The target was a DUF4440 domain-containing protein from Ktedonobacter racemifer DSM 44963: MHLDQPVQREILLVQEQFWKALKTRDASLLATILAPTFVGRSPGEPDQTRGEFITILTAFPISISEIAGEAIEVHVFGEVAVLTGVQVAQLHLPEGRVRSSRVMLSNVFRQEDLSWRMVLSHSFEIVQDL

The starting design was a 70-residue minibinder: MTEEEREEREFREVFRILFRKVLRGYREFVAEHPDDPEGAYEFLKMGLFLMFEILLNPELLEEAKRRLLN

This is the structural model for those sequences.
């Protein structure tokens, strides 16, 4: 909606910072993006708190060389925003293999003290060659 | 188009339709309970959780495909 354009741009910027943090394994940057109440959820995994998500990122044996969004939509409801779309990444596995990853995202953000923070991330890995 | 590309397209369309239903319900809850933003947020989380469970369950996903894409 054109009435939500400034917030939509802010959410897209936060999402871009999130991807930058994943790519560079920047725990400090993630801590500024994820709300204290953050929950991460993906199939076959226990729900992750903010601290667990950050800890796993820094210890993760897979490197990301590229990460970006496709078909991203942002829906704004006052101080709540929901981002959906496809996250596309190039992953470098411990065995030296490189594979493409496509993940459907549903990320929820809340505005806290004029800052938007990610409070919920649902992710589904979809379509892969392996 | 490969079978994988078709499956992804159908999954994304089901996702989009279910997601719109969740947002509609959330919007209605907010309108009915304007002084309870935390309750509204919990309602949104529950709707997204249920959508997630449908998309993860092959039988529910196939049923959703039949109902929503045809």
């Amino acid at each position: 909606m054109h009435l939500d354009q400034p917030v939509q741009r802010e959410i897209l910027l936060v999402q871009e910072q999130f991807w930058k943090a994943l790519k560079t394994r920047d725990a400090s940057l993630l801590a500024t993006i994820l709300a204290p109440t953050f929950v991460g959820r993906s199939p076959g995994e226990p729900d992750q708190t903010r601290g667990e998500f950050i800890t796993i990122l820094t210890a993760f044996p897979i490197s990301i060389s590229e990460i970006a969004g496709e078909a991203i939509e942002v829906h704004v409801f006052g101080e709540v925003a929901v981002l959906t779309g496809v996250q596309v990444a190039q992953l470098h596995l411990p065995e030296g293999r490189v594979r493409s990853s496509r993940v459907m995202l549903s990320n929820v953000f809340r505005q806290e003290d004029l800052s938007w923070r990610m409070v919920l991330s649902h992710s589904f890995e979809i379509v892969q060659d392996l | 188009m490969t079978e994988e590309e078709r499956e992804e397209r159908e999954f994304r369309e089901v996702f989009r339709i279910l997601f719109r239903k969740v947002l509609r319900g959330y919007r209605e809850f907010v309108a009915e309970h304007p002084d309870d933003p935390e309750g509204a947020y919990e309602f949104l989380k529950m709707g997204l959780f249920l959508m997630f469970e449908i998309l993860l369950n092959p039988e529910l996903l196939e049923e959703a495909k039949r109902r929503l894409l045809n």

The site lay mostly on the target's β-strands, where hydrophobic residues such as F77, V82, M104 and F124 were accompanied by polar T84 and S106 and charged R41, R102 and R110. The binder covered it with F11, F15, F19, L23 and Y26 from helix 1 and Y41, F49, F52, L55 and L56 from helix 2. All structures and binding effects described here were predicted by computation, and none was measured. Each step mutated the baseline, meaning the best design so far, and was compared with it.

The first step combined E4R and F11Y in helix 1, and computed binding went down. Binder E4 had sat near the like-charged target D129, while F11 had rested against target M104, F124 and I126. The variant could not be placed reliably, so it was unclear whether the charge reversal or a hydroxyl in this hydrophobic patch was responsible. Neither was kept.

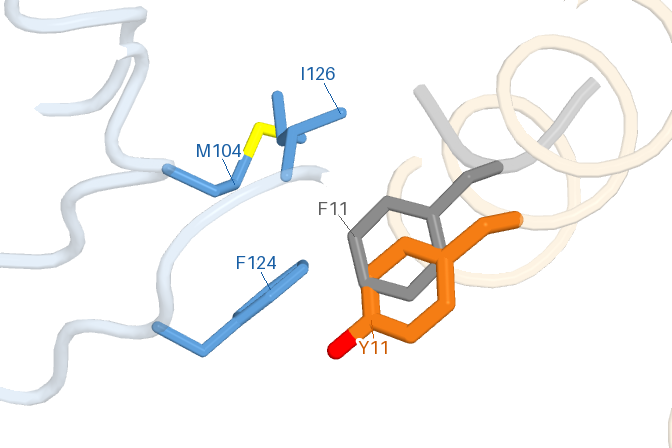
Binder mutation F11Y is shown with the old side chain in gray, the new one in orange, and target M104, F124 and I126 in blue. The close-ups each come from a single predicted structure, whose polar contacts are dashed; some don't hold up in repeat predictions, and the text doesn't count them.

Next, R16Q in helix 1 with L56M in helix 2 scored above the starting design. R16 had made no consistent contact, whereas glutamine grazed target E73, T84 and M104. Methionine retained leucine's contact with target P43 but not with F124. These small differences did not explain the gain or assign it to either mutation, and both entered the baseline.

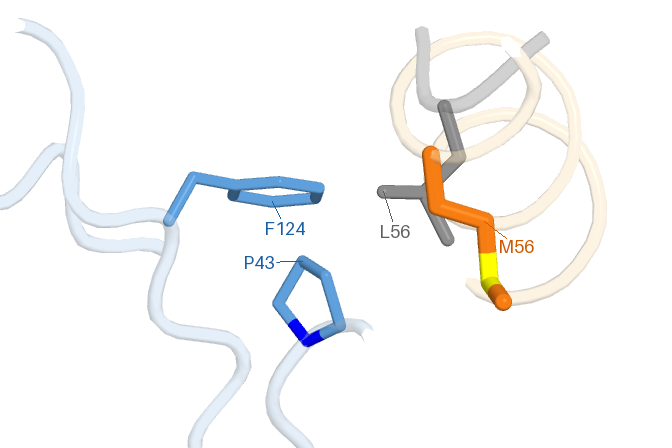
Binder mutation L56M is shown beside target P43 and F124.

With F15V in helix 1 and L48H in helix 2, the design ranked far lower. F15 had covered target T84, M104 and F124, but valine reached only M104. Histidine replaced a loosely engaged leucine, hydrogen-bonding to target S106 and leaning on H122, and the binder shifted. Lost aromatic packing may have outweighed the new bond, although histidine could also have been costly. Both were discarded.

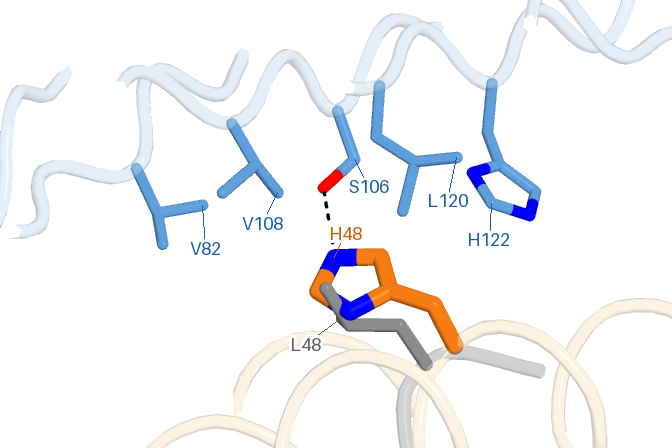
Binder mutation L48H is shown among target V82, S106, V108, L120 and H122.

The single mutation L44M in helix 2 left computed binding about level. Leucine had brushed target V80, V82 and V108, whereas methionine met target T55 and I56 in a shifted complex. Because the binder had moved, this said little about methionine's fit at the original location. The baseline retained leucine.

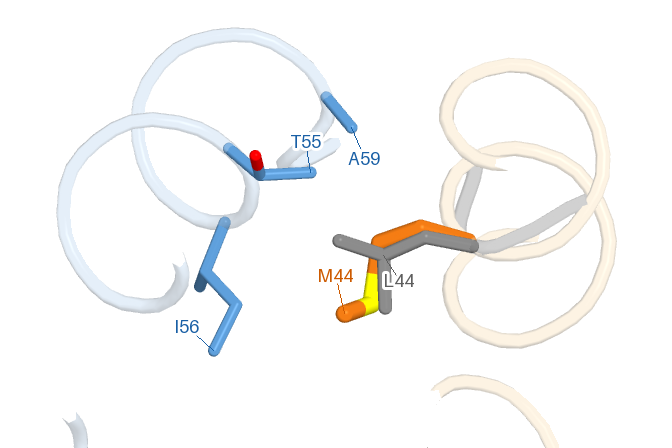
Binder mutation L44M is shown near target T55, I56 and A59, with the old binder superimposed on the new pose.

Together, E38D and F49V in helix 2 were predicted to be harmful. Aspartate preserved the salt bridge to target R110, but valine only skimmed target R41 and H122, where phenylalanine had packed against R41. Reduced packing seemed the likelier cause, though the mutations were not separated, and neither was retained.

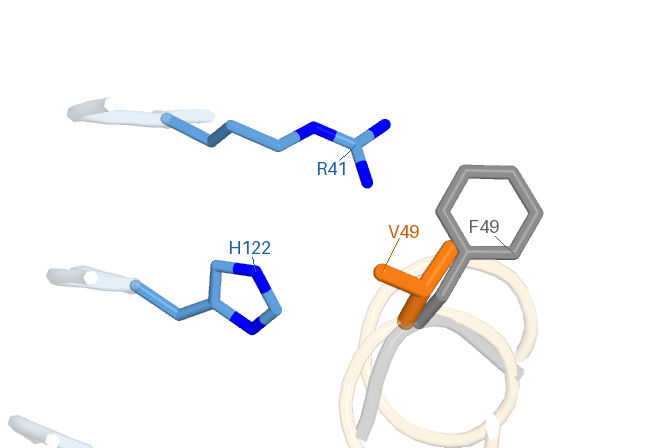
Binder mutation F49V is shown with target R41 and H122.

The following step paired K45R with F49S in helix 2, and computed binding went up. Arginine lightly touched target L120, whereas lysine had lacked a steady partner. Serine exchanged the ring's packing on target R41 for a hydrogen bond to it. That bond, which valine could not offer, plausibly contributed, although the arginine may have helped too. Both mutations joined the baseline.

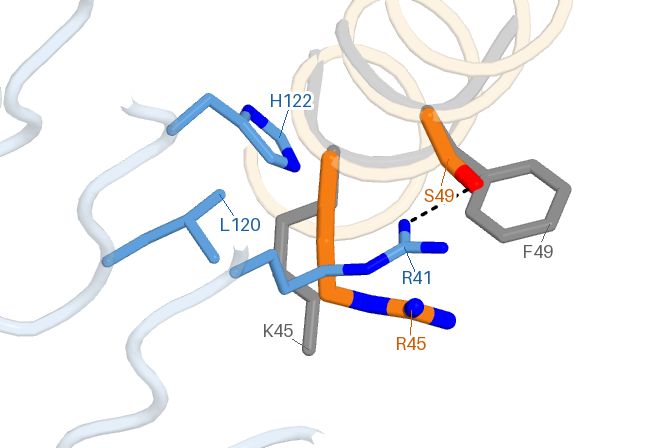
Binder mutations F49S and K45R are shown with target R41, L120 and H122.

Combining F11I in helix 1 with the reversion S49F was predicted to destabilize the complex strongly. Isoleucine held on to target F124 but lost M104. The restored phenylalanine lay against target R41, L120 and H122 at the expense of the hydrogen bond, and nearby binder F52 traded target R41 and S42 for S106 and S123. Either mutation could have contributed, and both were dropped.

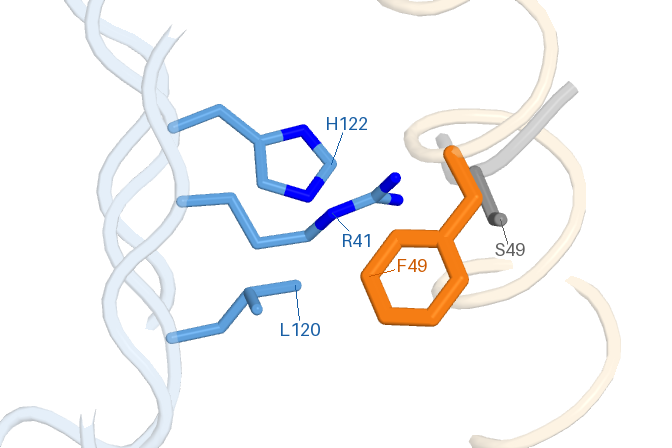
Binder mutation S49F is shown against target R41, L120 and H122.

The double reversion Q16R and S49F scored far below the baseline. Binder position 16 lost its light contacts with target T84 and M104, and position 49 again exchanged its hydrogen bond to target R41 for broader packing. Two large losses sharing S49F suggested that serine suited this position better, though neither step isolated it. The binder kept Q16 and S49.

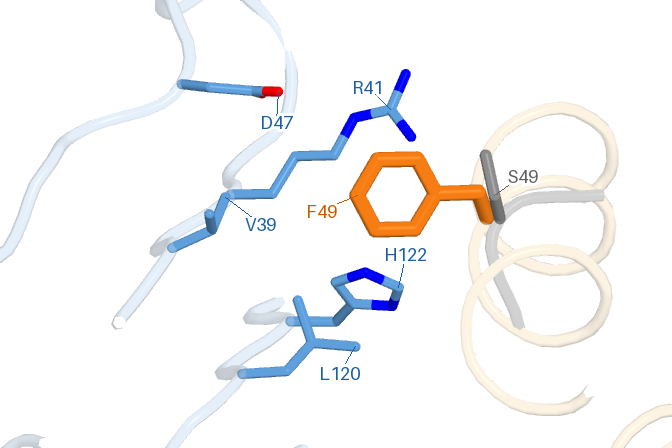
Binder mutation S49F is shown with target V39, R41, D47, L120 and H122.

On its own, L44Y in helix 2 sent computed binding sharply down. Leucine had only lightly touched target V80, V82 and V108, and no dependable arrangement emerged for the variant. A rigid, bulky ring with a hydroxyl may have fitted poorly beside these valines, so light contact did not necessarily mean spare room. Leucine stayed.

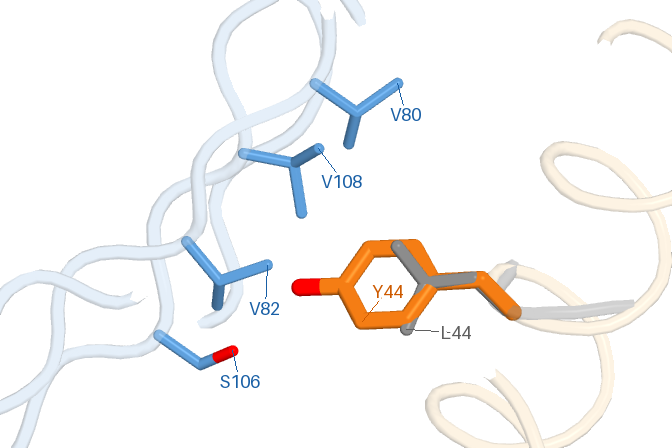
Binder mutation L44Y is shown near target V80, V82, S106 and V108, with the variant superimposed on the earlier pose.

Another single mutation, F19Q in helix 1, was predicted to stabilize the complex. Phenylalanine had contacted target H75, V82 and T84. Glutamine stayed against T84 and formed hydrogen bonds to the target's L105 backbone and to S106, while binder L23 and Y26 gained contacts with target V82 and V80, respectively. The amide probably satisfied polar groups that a ring could not, with its neighbors supplying hydrophobic cover. Q19 became part of the baseline.

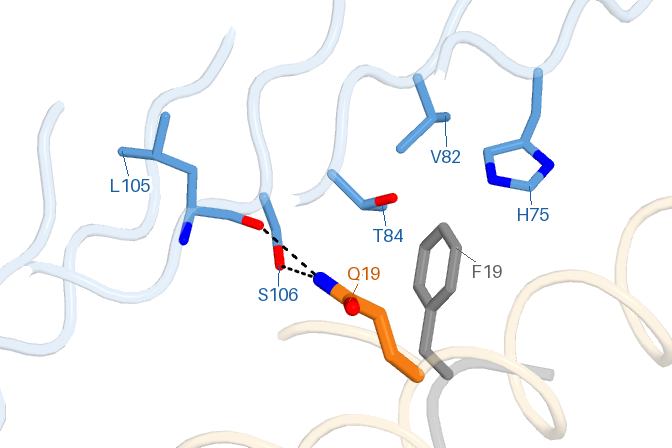
Binder mutation F19Q is shown among target H75, V82, T84, L105 and S106.

A variant carrying F15Y in helix 1 and Y41H in helix 2 ranked lower. The new tyrosine preserved packing on target M104 and F124 and added hydrogen bonds to the M104 backbone and S106. Histidine kept target V119 but lost R110, and a salt bridge between binder E53 and target R41 also disappeared. The added bonds may not have repaid these losses and the cost of burying a hydroxyl. The baseline was unchanged.

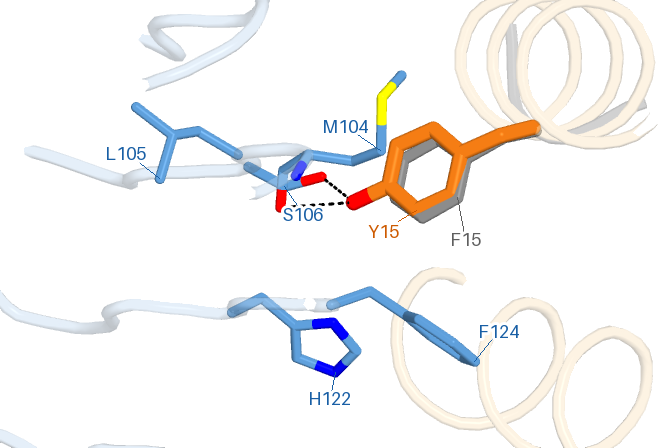
Binder mutation F15Y is shown with target M104, L105, S106, H122 and F124.

In helix 1, F11W with R27L was predicted to be very harmful. Binder F11 had lain against target F124, and binder R27 against target F77, but the variant's placement was too uncertain to reveal new contacts. Tryptophan may have been too large, or the long arginine side chain may have been needed. Neither mutation was adopted.

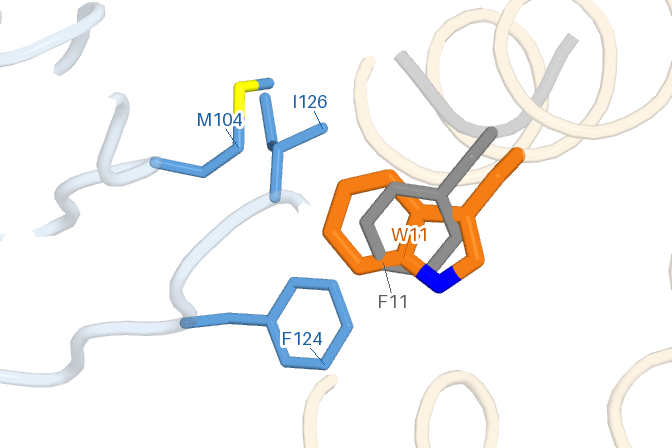
Binder mutation F11W is shown beside target M104, F124 and I126.

Y41F in helix 2 was predicted to be harmless, with no clear gain. Like tyrosine, phenylalanine contacted target R110 and V119, and it also reached L120. This suggested that the ring did the work and the hydroxyl was dispensable. Tyrosine remained in the baseline.

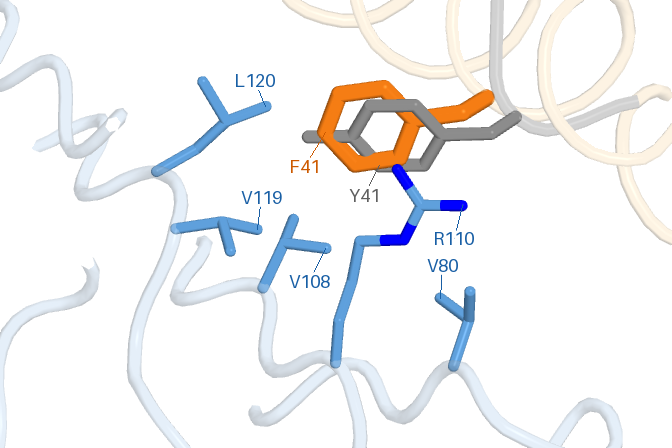
Binder mutation Y41F is shown among target V80, V108, R110, V119 and L120.

When L23Y in helix 1 accompanied M56F in helix 2, computed binding went far down. L23 had nestled against target H75, F77 and V82, and M56 against target P43 and F124. Larger rings might have crowded either patch, but without a trustworthy model of the variant this remained conjecture. Both were set aside.

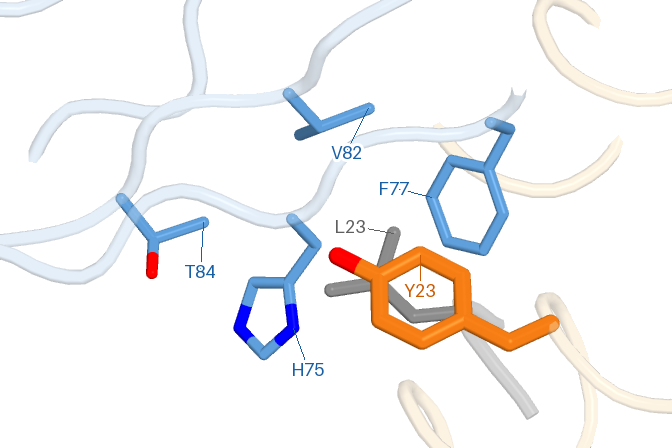
Binder mutation L23Y is shown with target H75, F77, V82 and T84.

The pair F15M and S49A, one in each helix, scored below the baseline. Methionine reached the same target residues as phenylalanine, M104 and F124, while alanine gave up the hydrogen bond to target R41 and only grazed R41 and H122. This was consistent with a role for the serine hydroxyl, although a flexible methionine might also have packed less well. Neither was carried forward.

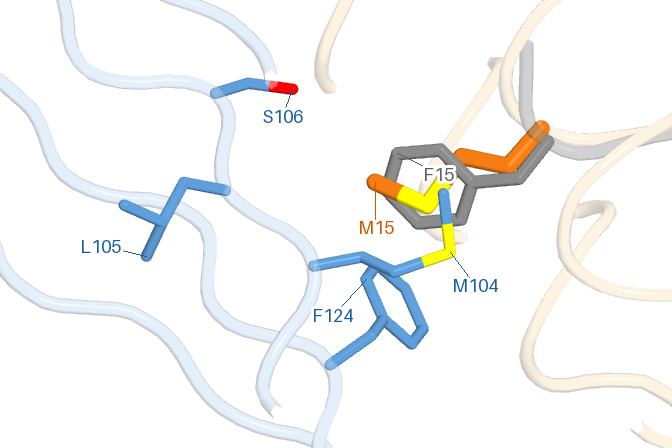
Binder mutation F15M is shown beside target M104, L105, S106 and F124.

With Q19H in helix 1 and R45Q in helix 2, the design ranked about the same. Histidine maintained the contact with target T84 and the hydrogen bond to S106, though not the bond to the L105 backbone. At position 45, glutamine brushed target L120 as arginine had. Position 19 thus appeared to accept another hydrogen-bonding side chain, but the baseline kept Q19 and R45.

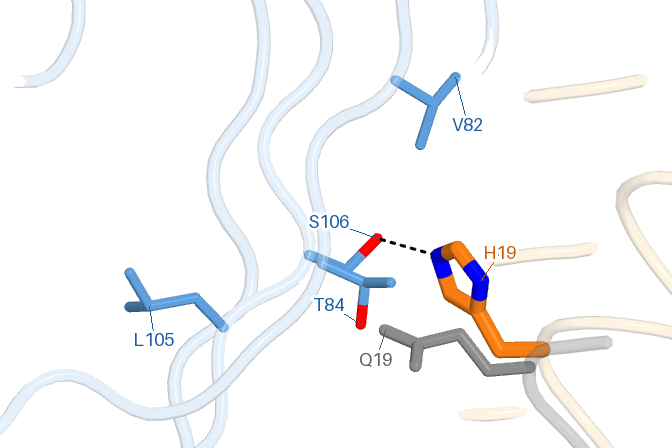
Binder mutation Q19H is shown with target V82, T84, L105 and S106.

Introducing F15P and L23I into helix 1 was predicted to destabilize the complex. Proline still touched target M104 and F124, while isoleucine kept target H75 and V82 but lost F77. Binder E8 and R12 also parted from target I126, and binder F11 from target F124, as might be expected if proline had distorted the helix. Both mutations were rejected.

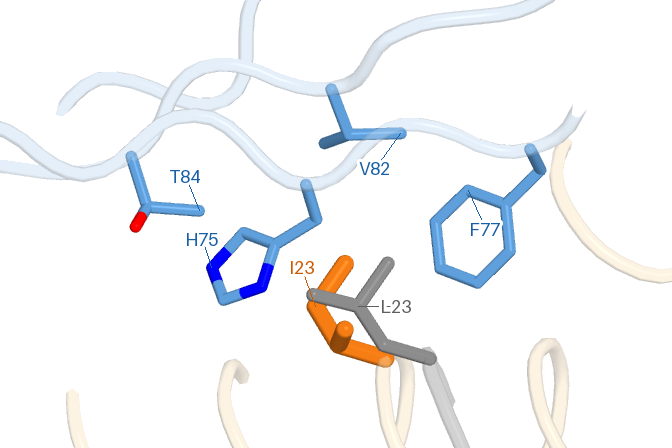
Binder mutation L23I is shown among target H75, F77, V82 and T84.

In helix 2, R45I with L48E brought computed binding down. Isoleucine packed against target L120, which arginine had only skimmed, and glutamate replaced leucine's light contacts with a hydrogen bond to target S106 and packing on V108. The closer contacts did not explain the loss, but burying a charge without a salt bridge may have been costly. The baseline stood.

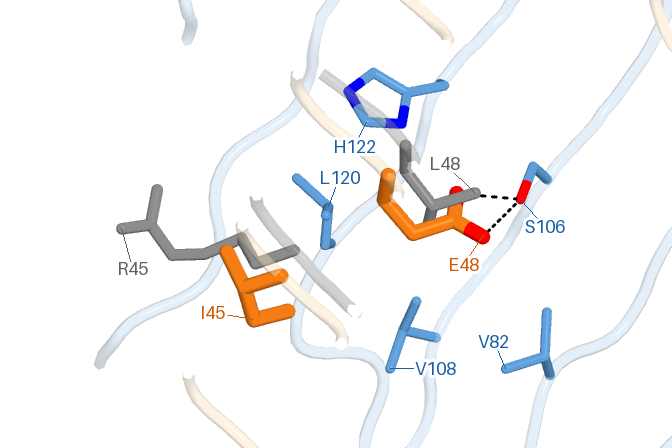
Binder mutations L48E and R45I are shown with target V82, S106, V108, L120 and H122.

The best design overall carried R16Q, F19Q, K45R, F49S and L56M, ranked far higher than the start, and had a confidently predicted interface. Its sequence was: MTEEEREEREFREVFQILQRKVLRGYREFVAEHPDDPEGAYEFLRMGLSLMFEILMNPELLEEAKRRLLN

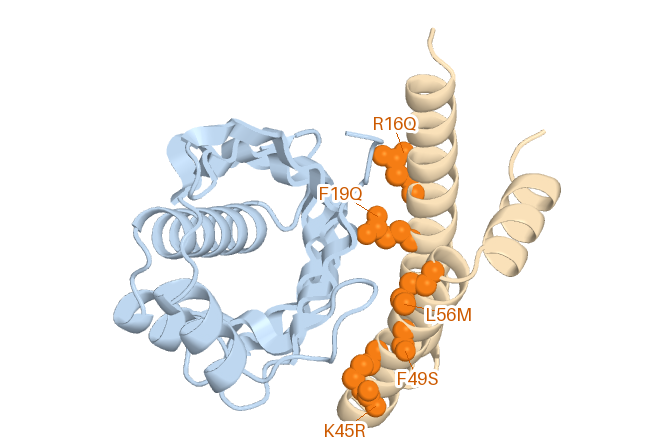
The whole final complex is shown with the target in pale blue, the binder in pale orange, and the side chains that differ from the start as orange spheres.

Taken together, the predictions favored a hydrophobic binder face with a few well-placed polar groups. On helix 1, they favored phenylalanines at 11 and 15 over the target's M104 and F124 patch, and L23 and Y26 around target F77. On helix 2, they accepted tyrosine or phenylalanine at 41 against target R110 and V119. Binder F52, L55 and M56 covered the target's P43 and F124 region, and binder E38 and E53 formed salt bridges with target R110 and R41, respectively, although positions 52, 53 and 55 were never varied. The clearest preference for a polar group was at binder position 19, where glutamine hydrogen-bonded to target S106 and the L105 backbone. Serine at 49, bonded to target R41, was supported only by paired mutations.

The predictions disfavored tyrosine at binder position 44 and, with the same caution about pairs, the replacements tried for F11, F15 and L23, histidine at 41, and histidine or glutamate at 48. An added hydrogen bond was not enough in itself, since variants that reached target S106 from binder positions 15 or 48 all ranked lower. Polar contacts appeared to be favored where an uncharged side chain could meet its partner while the surrounding hydrophobic packing stayed largely intact.